# Mutations at the interface between a nanobody and a bacterial DUF7689 domain

The nanobody covers a surface of a bacterial DUF7689 domain-containing protein made up of an N-terminal helical stretch, several strands and their adjoining loops. Hydrophobic side chains lie there alongside charged and polar ones.

Target sequence: MESLVEVFGGLDYEPCGNNGLESGFEKIALYERDGRFEHAALQTSTGRWRSKMGEGPVIEHPSPESLADGMYGNPTILMRRRRG

Starting nanobody: EVQLVESGGGLVQPGGSLRLSCAASGRTFNILAMGWYRQAPGKGRELVAGIASTGSATGYADSVKGRFTISRDNAKNTLYLQMNSLRPEDTAVYYCAFFKLDTDDPDPYIAVYWGQGTLVTVSS

This is the structural model for those sequences.
């Protein structure tokens, strides 16, 4: 997972500890199970989150943790960047 | 959708080299990042190497630093992994993954696409 943080750093993302909406920022959450990357969720303009469920629908959910311990494991890394 | 096809795996002796390729086709715009993962028998899948779509940043697992190099040919929509100084512990199925920002909706989402894998066996 740390290597993936370096990669997204090249896209101007930085780790953050707050999943709330921050003016001027956009956020992603990276999910892992047993050290394996499984899924990425994207924060919407309202502070809710969107996830593509494999070949299934895009769902909107209130927080990264609302999908925790499911098929994609846990949202262990939260990153933000300036909204371009 | 994006389709990914890995190739370049095979049997190689310790100390040898292989170059893996991942050909991407379909709707390949708005890619954020790409990477190679591997899964050894009886082990979990681990990230081996990743690259930002701009090419400006890479990340490597400690176990492959200095031996493996990730690169991309944007004109061909192809991701590469050059593997040098191969060791028996590098034996695994290698998968490529693409992170795409999908903007077909008023609010975007991230889709992750996976290939089907290519086997690398390092054995004398």
């Amino acid at each position: 997972m740390e290597s993936l943080v370096e990669v997204f750093g090249g896209l101007d993302y930085e780790p953050c500890g707050n999943n709330g909406l921050e003016s001027g920022f956009e956020k992603i959450a990276l999910y892992e199970r047993d050290g394996r990357f499984e899924h990425a969720a994207l924060q919407t303009s309202t502070g809710r989150w969107r996830s593509k469920m494999g070949e299934g629908p895009v769902i909107e959910h209130p927080s990264p943790e609302s999908l925790a311990d499911g098929m994609y494991g846990n949202p262990t890394i939260l990153m933000r960047r300036r909204r371009g | 959708e994006v389709q990914l096809v890995e190739s370049g795996g095979g049997l190689v002796q310790p100390g040898g080299s292989l170059r893996l390729s991942c050909a991407a086709s379909g709707r390949t715009f708005n890619i954020l990042a790409m990477g190679w993962y591997r899964q050894a028998p009886g082990k979990g899948r681990e990230l081996v190497a990743g690259i930002a779509s701009t090419g400006s940043a890479t990340g490597y697992a400690d176990s492959v630093k200095g031996r493996f190099t990730i690169s991309r040919d944007n004109a061909k929509n192809t991701l590469y992994l050059q593997m040098n100084s191969l060791r028996p512990e590098d034996t695994a199925v290698y998968y490529c993954a693409f992170f795409k920002l999908d903007t077909d909706d008023p609010d975007p989402y991230i889709a992750v696409y996976w290939g089907q894998g290519t086997l690398v066996t390092v054995s004398s």

All structures and binding effects here are computational predictions, still to be tested by experiment. Residues are numbered sequentially along each chain, without an antibody numbering scheme.

Initially, CDR1 and CDR2 meet the helical stretch around target F8, G10 and L11, CDR3 lies across the strands, and framework Y37 and W114 rest against target F37. Each mutant is made from, and compared with, the best design so far, called the parent.

## L32I, A52R and S56Q

Binder L32 rests on target F8, A52 lies against target G10 and L11, and S56 hydrogen-bonds to that glycine's backbone. With L32I, A52R and S56Q, the mutant scores far below the parent. No reliable complex is predicted. Arginine may be too bulky so near the helix, but its effect is not isolated.

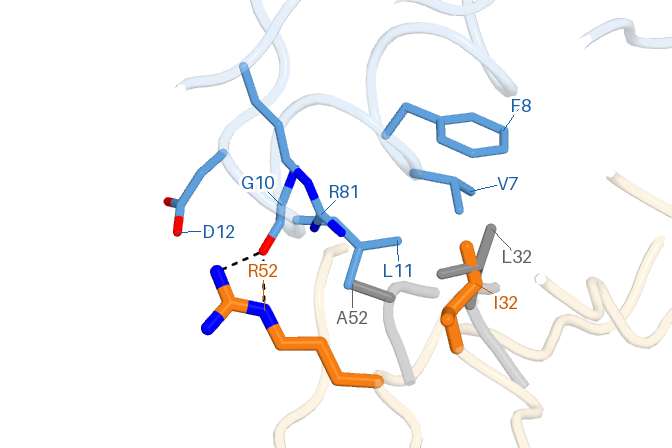
A52R and L32I near target V7, F8, G10 and L11, with old side chains gray, new ones orange and target residues blue. Here and below, any dashes link polar atoms that lie close in one sampled model; some don't hold up in repeat predictions, and the text doesn't count them.

## P108G

P108G removes a CDR3 proline that lies against target L42. The mutant comes out ahead in the prediction and becomes the parent. Glycine only grazes target L42 and R50, but neighbouring binder D107 gains hydrogen bonds to target S45 and its backbone, and no longer sits near the like charge of target E60. A more flexible loop probably lets the aspartate settle better.

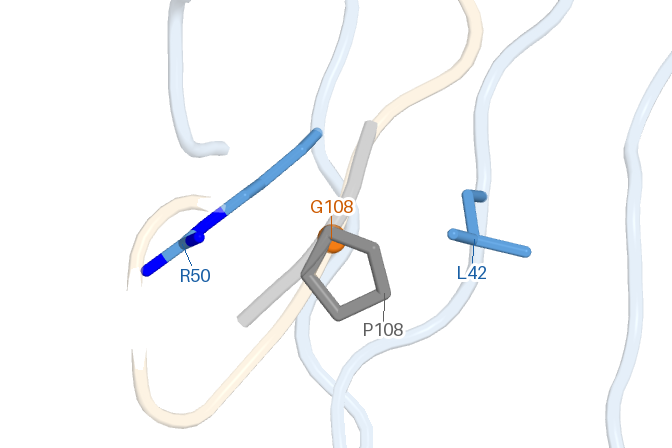
P108G beside target L42 and R50.

## A57Y and G108Q

A57Y enlarges a CDR2 residue that skims target E6, V7 and G10, while G108Q replaces the glycine near target L42 and R50. The predicted loss is large. Tyrosine packs against those helical residues, yet binder S56 loses its hydrogen bond, and binder D107 releases target T44 and the S45 backbone. The added packing apparently cannot compensate.

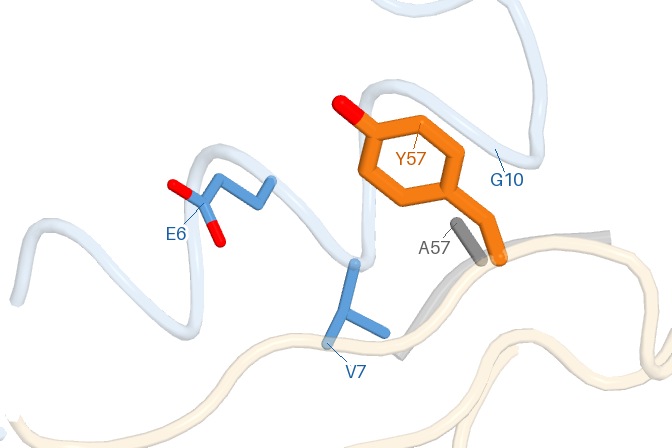
A57Y beside target E6, V7 and G10.

## A52L, Y109I and A111E

Binder A52 contacts target V7, G10 and L11, Y109 lies on target K52 and V58, and A111 brushes the same lysine. Together, A52L, Y109I and A111E score far below the parent, with no dependable placement on the target. Crowding at the helix or loss of the aromatic ring could be responsible.

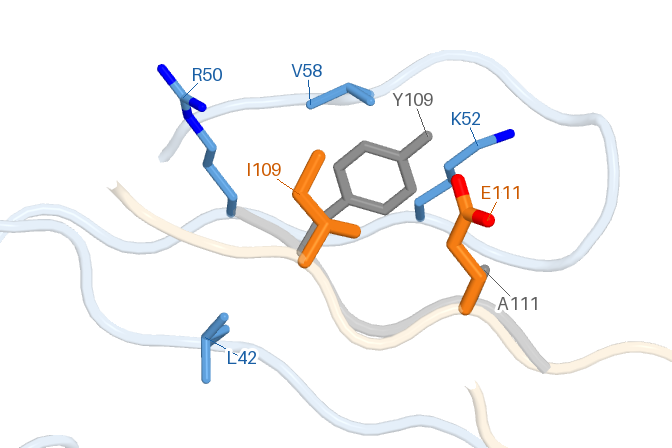
Y109I and A111E with target L42, R50, K52 and V58.

## A33V

A33V adds two methyl groups to a CDR1 alanine in faint contact with target V7. This mutant comes out far behind in the prediction. Its binding mode is uncertain, so contacts offer no explanation.

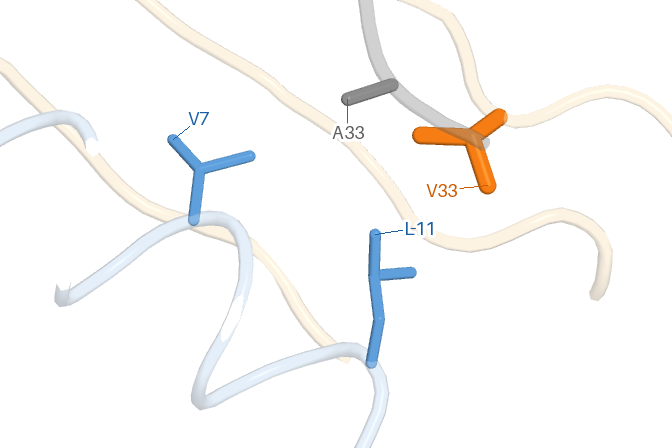
A33V near target V7 and L11.

## L32V

L32V shortens the CDR1 leucine resting on target F8 and L11. The result is a large predicted loss. Valine hardly reaches target L11, and binder I110 loses its packing against target I28. Position 32 seems to need a longer hydrophobic side chain.

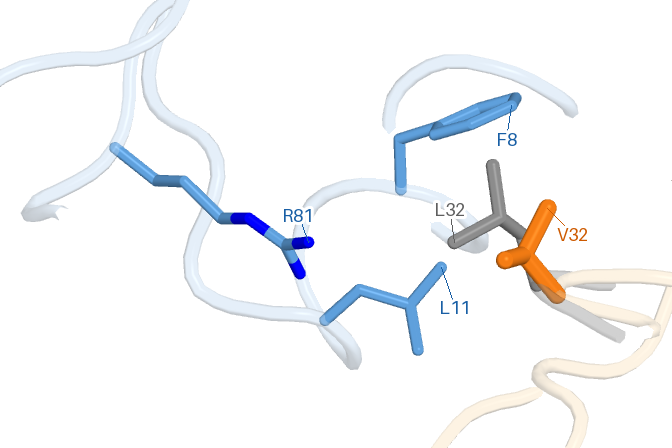
L32V with target F8, L11 and R81.

## S56Y and Y109P

S56Y replaces the serine bonded to the target G10 backbone, and Y109P the tyrosine covering target K52 and V58. The pair scores far below the parent and yields no trustworthy pose. A lost hydrogen bond and a constrained CDR3 backbone are both plausible causes.

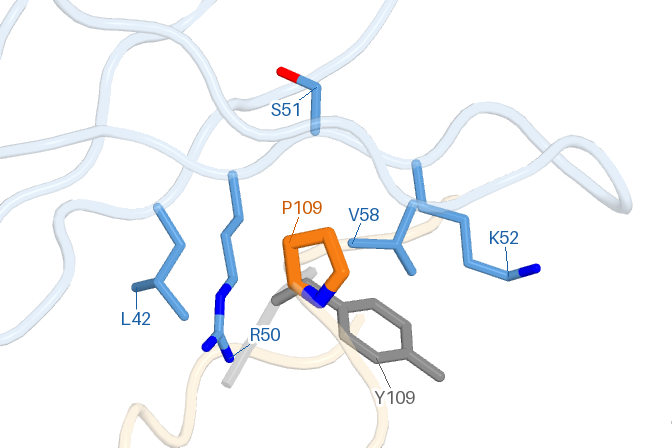
Y109P near target R50, K52 and V58.

## D107G, G108P and A111E

Binder D107 packs against target T44 and hydrogen-bonds with target S45 and R50, while binder G108 skims target L42 and R50, and A111 target K52. Combining D107G, G108P and A111E brings a large predicted loss. Proline regains target L42 and glutamate forms a salt bridge with target K52, but G107 keeps only a glancing contact with target R50. The aspartate's hydrogen bonds may be worth more than both additions.

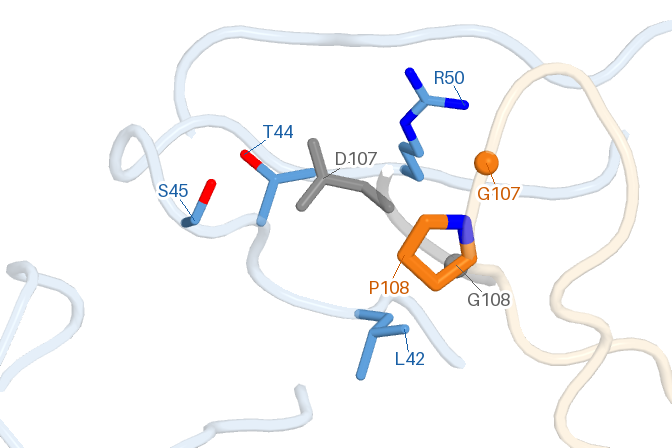
D107G and G108P with target L42, T44, S45 and R50.

## L32E and G108L

L32E puts a charge where leucine meets target F8 and L11, and G108L adds bulk near target L42 and R50. In the prediction, the mutant falls far behind. Glutamate trades hydrophobic packing for a salt bridge with target R81, and L108 touches the target no more than glycine does. Despite new backbone hydrogen bonds to target S3, binder D107 again loses target T44 and the S45 backbone, suggesting that a side chain at 108 disturbs its neighbour.

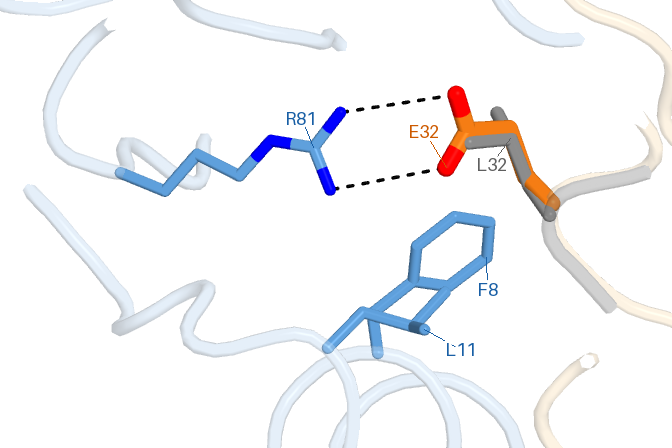
L32E with target F8, L11 and R81.

## L32M, A33V and A111N

L32M changes the leucine on target F8 and L11, while A33V and A111N enlarge alanines that graze target V7 and K52, respectively. The mutant scores above the parent, and all three mutations are carried forward. Methionine reaches target Y13, valine packs against target V7 and F8, and asparagine rests on target K52. Binder T54 also gains a hydrogen bond to the target G10 backbone. Since A33V alone is a large predicted loss, its effect depends on context, perhaps on the flexible methionine next door.

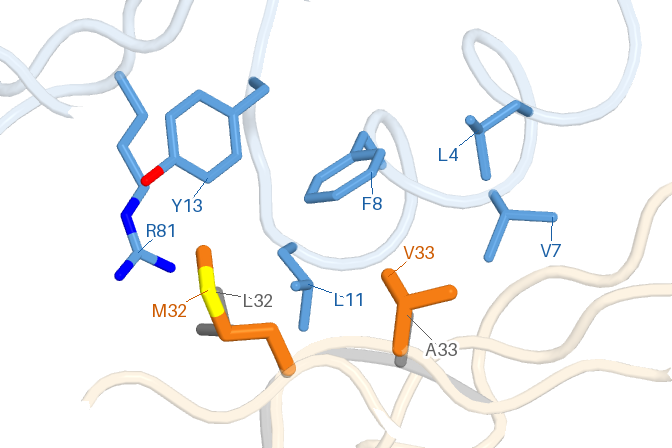
L32M and A33V near target V7, F8, L11 and Y13.

## V33M, A52G and N111K

Binder V33 now contacts target V7 and F8, A52 target G10 and L11, and N111 target K52. With V33M, A52G and N111K, the predicted loss is large. Methionine finds target F8 and L11, but glycine gives up most of its helix contact and binder T54 loses its hydrogen bond. The new lysine pairs with target E55 while lying close to target K52. Lost packing and charge repulsion may both contribute.

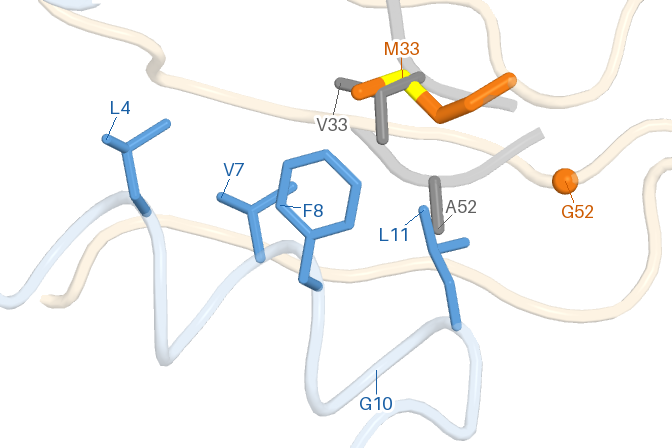
V33M and A52G near target V7, F8, G10 and L11.

## V33F and D104Y

V33F enlarges the valine on target V7 and F8, and D104Y changes a CDR3 residue whose backbone hydrogen-bonds to target R50. The pair gives a predicted gain and becomes the parent. Phenylalanine spans target L4, V7, F8 and F37, while tyrosine keeps the backbone bond. In the framework, Y37 gains a hydrogen bond to the target F37 backbone and R45 a salt bridge with target E38, though a few packing contacts elsewhere disappear. Better filling of the hydrophobic patch is a plausible reason, but neither mutation is tested alone.

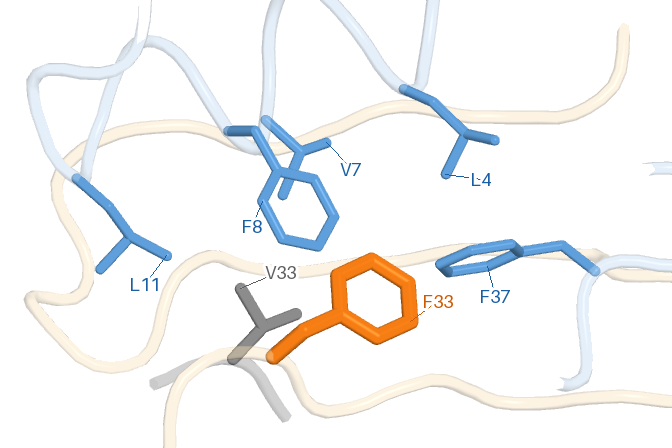
V33F with target L4, V7, F8, L11 and F37.

## G50R, A52M and Y109F

Binder G50 skims target V7, A52 sits against target V7, G10 and L11, and Y109 covers target K52 and V58. The mutant carrying G50R, A52M and Y109F scores far below the parent and cannot be placed with confidence. Long CDR2 side chains may crowd the helix, although the missing tyrosine hydroxyl could also matter.

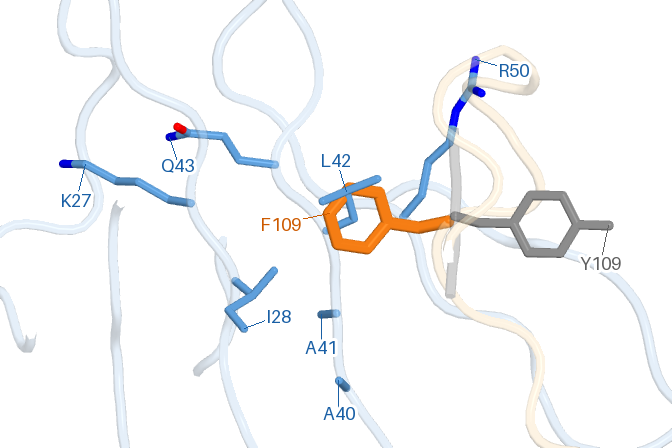
Y109F laid onto the parent's pose, near target I28, A40, L42 and R50.

## G59D, F99D and I110L

G59D alters a CDR2 glycine just touching target S3 and V7. In CDR3, F99D replaces the ring lying along target F37 to A40, and I110L reshapes the contact with target I28, A40 and L42. The mutant comes out far behind in the prediction, without a reliable complex. Burying a carboxylate in place of phenylalanine is probably costly, though any of the three could contribute.

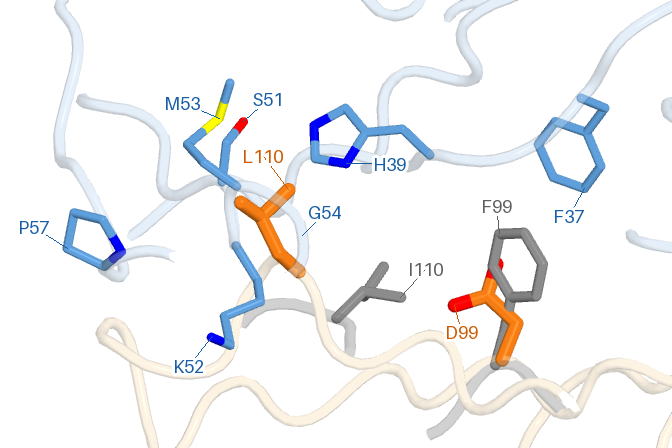
I110L and F99D laid onto the parent's pose, near target F37, H39 and K52.

## G50R and G108N

G50R and G108N replace two binder glycines, one grazing target V7 and the other target L42 and R50. A large predicted loss follows, and the binding mode is unresolved. Arginine may lack room beside the helix, and asparagine may restrict CDR3.

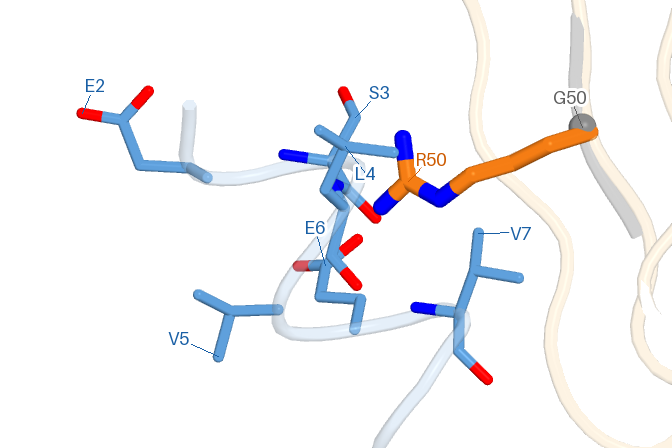
G50R laid onto the parent's pose, near target S3, L4, E6 and V7.

## I51S, S53H and Y109R

I51S and S53H change CDR2 residues in light contact with target V7 and L11, respectively, and Y109R replaces the ring on target K52 and V58. This mutant scores far below the parent, and no convincing pose emerges. Arginine may repel the target lysine, while losing isoleucine could loosen the nanobody's own core.

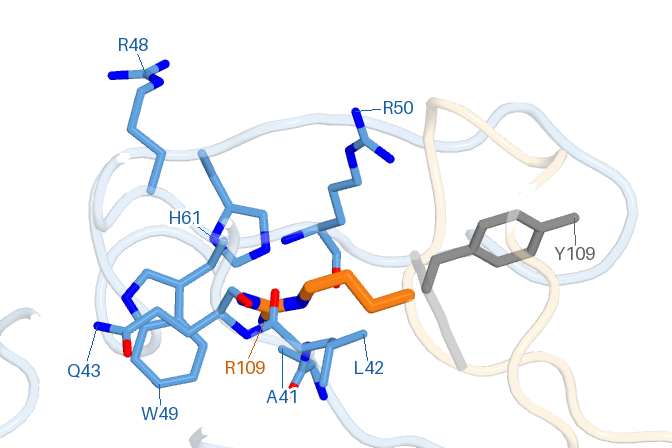
Y109R laid onto the parent's pose, near target L42, R48 and R50.

## The resulting design and the target's preferences

The best design carries L32M, A33F, D104Y, P108G and A111N. It scores far above the starting nanobody, and its interface is predicted with confidence.

Final nanobody: EVQLVESGGGLVQPGGSLRLSCAASGRTFNIMFMGWYRQAPGKGRELVAGIASTGSATGYADSVKGRFTISRDNAKNTLYLQMNSLRPEDTAVYYCAFFKLDTYDPDGYINVYWGQGTLVTVSS

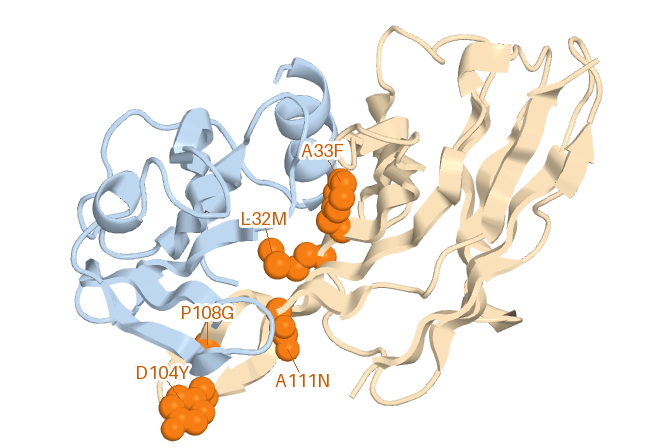
The final complex, with the target pale blue, the binder pale orange and side chains that differ from the start as orange spheres.

Around the target's helical stretch, the predictions favor a long hydrophobic residue at binder position 32 and phenylalanine at 33, bridging to target F37. In CDR2 they favor small residues: G50, A52 and A57 against the helix, with T54 and S56 bonding to the target G10 backbone. Binder Y37, R45, F99 and W114 supply aromatic packing and a complementary charge around target F37 and E38.

Across the strands, they favor binder D107 bonded to target S45, a flexible glycine at 108, tyrosine at 109 over target K52 and V58, hydrophobic I110 and neutral N111. They disfavor a short or acidic residue at 32, added bulk in CDR2 and new charges at 99, 109 or 111, although most of this evidence comes from combined mutations. A new salt bridge is not expected to help when it comes at the expense of established packing or hydrogen bonds.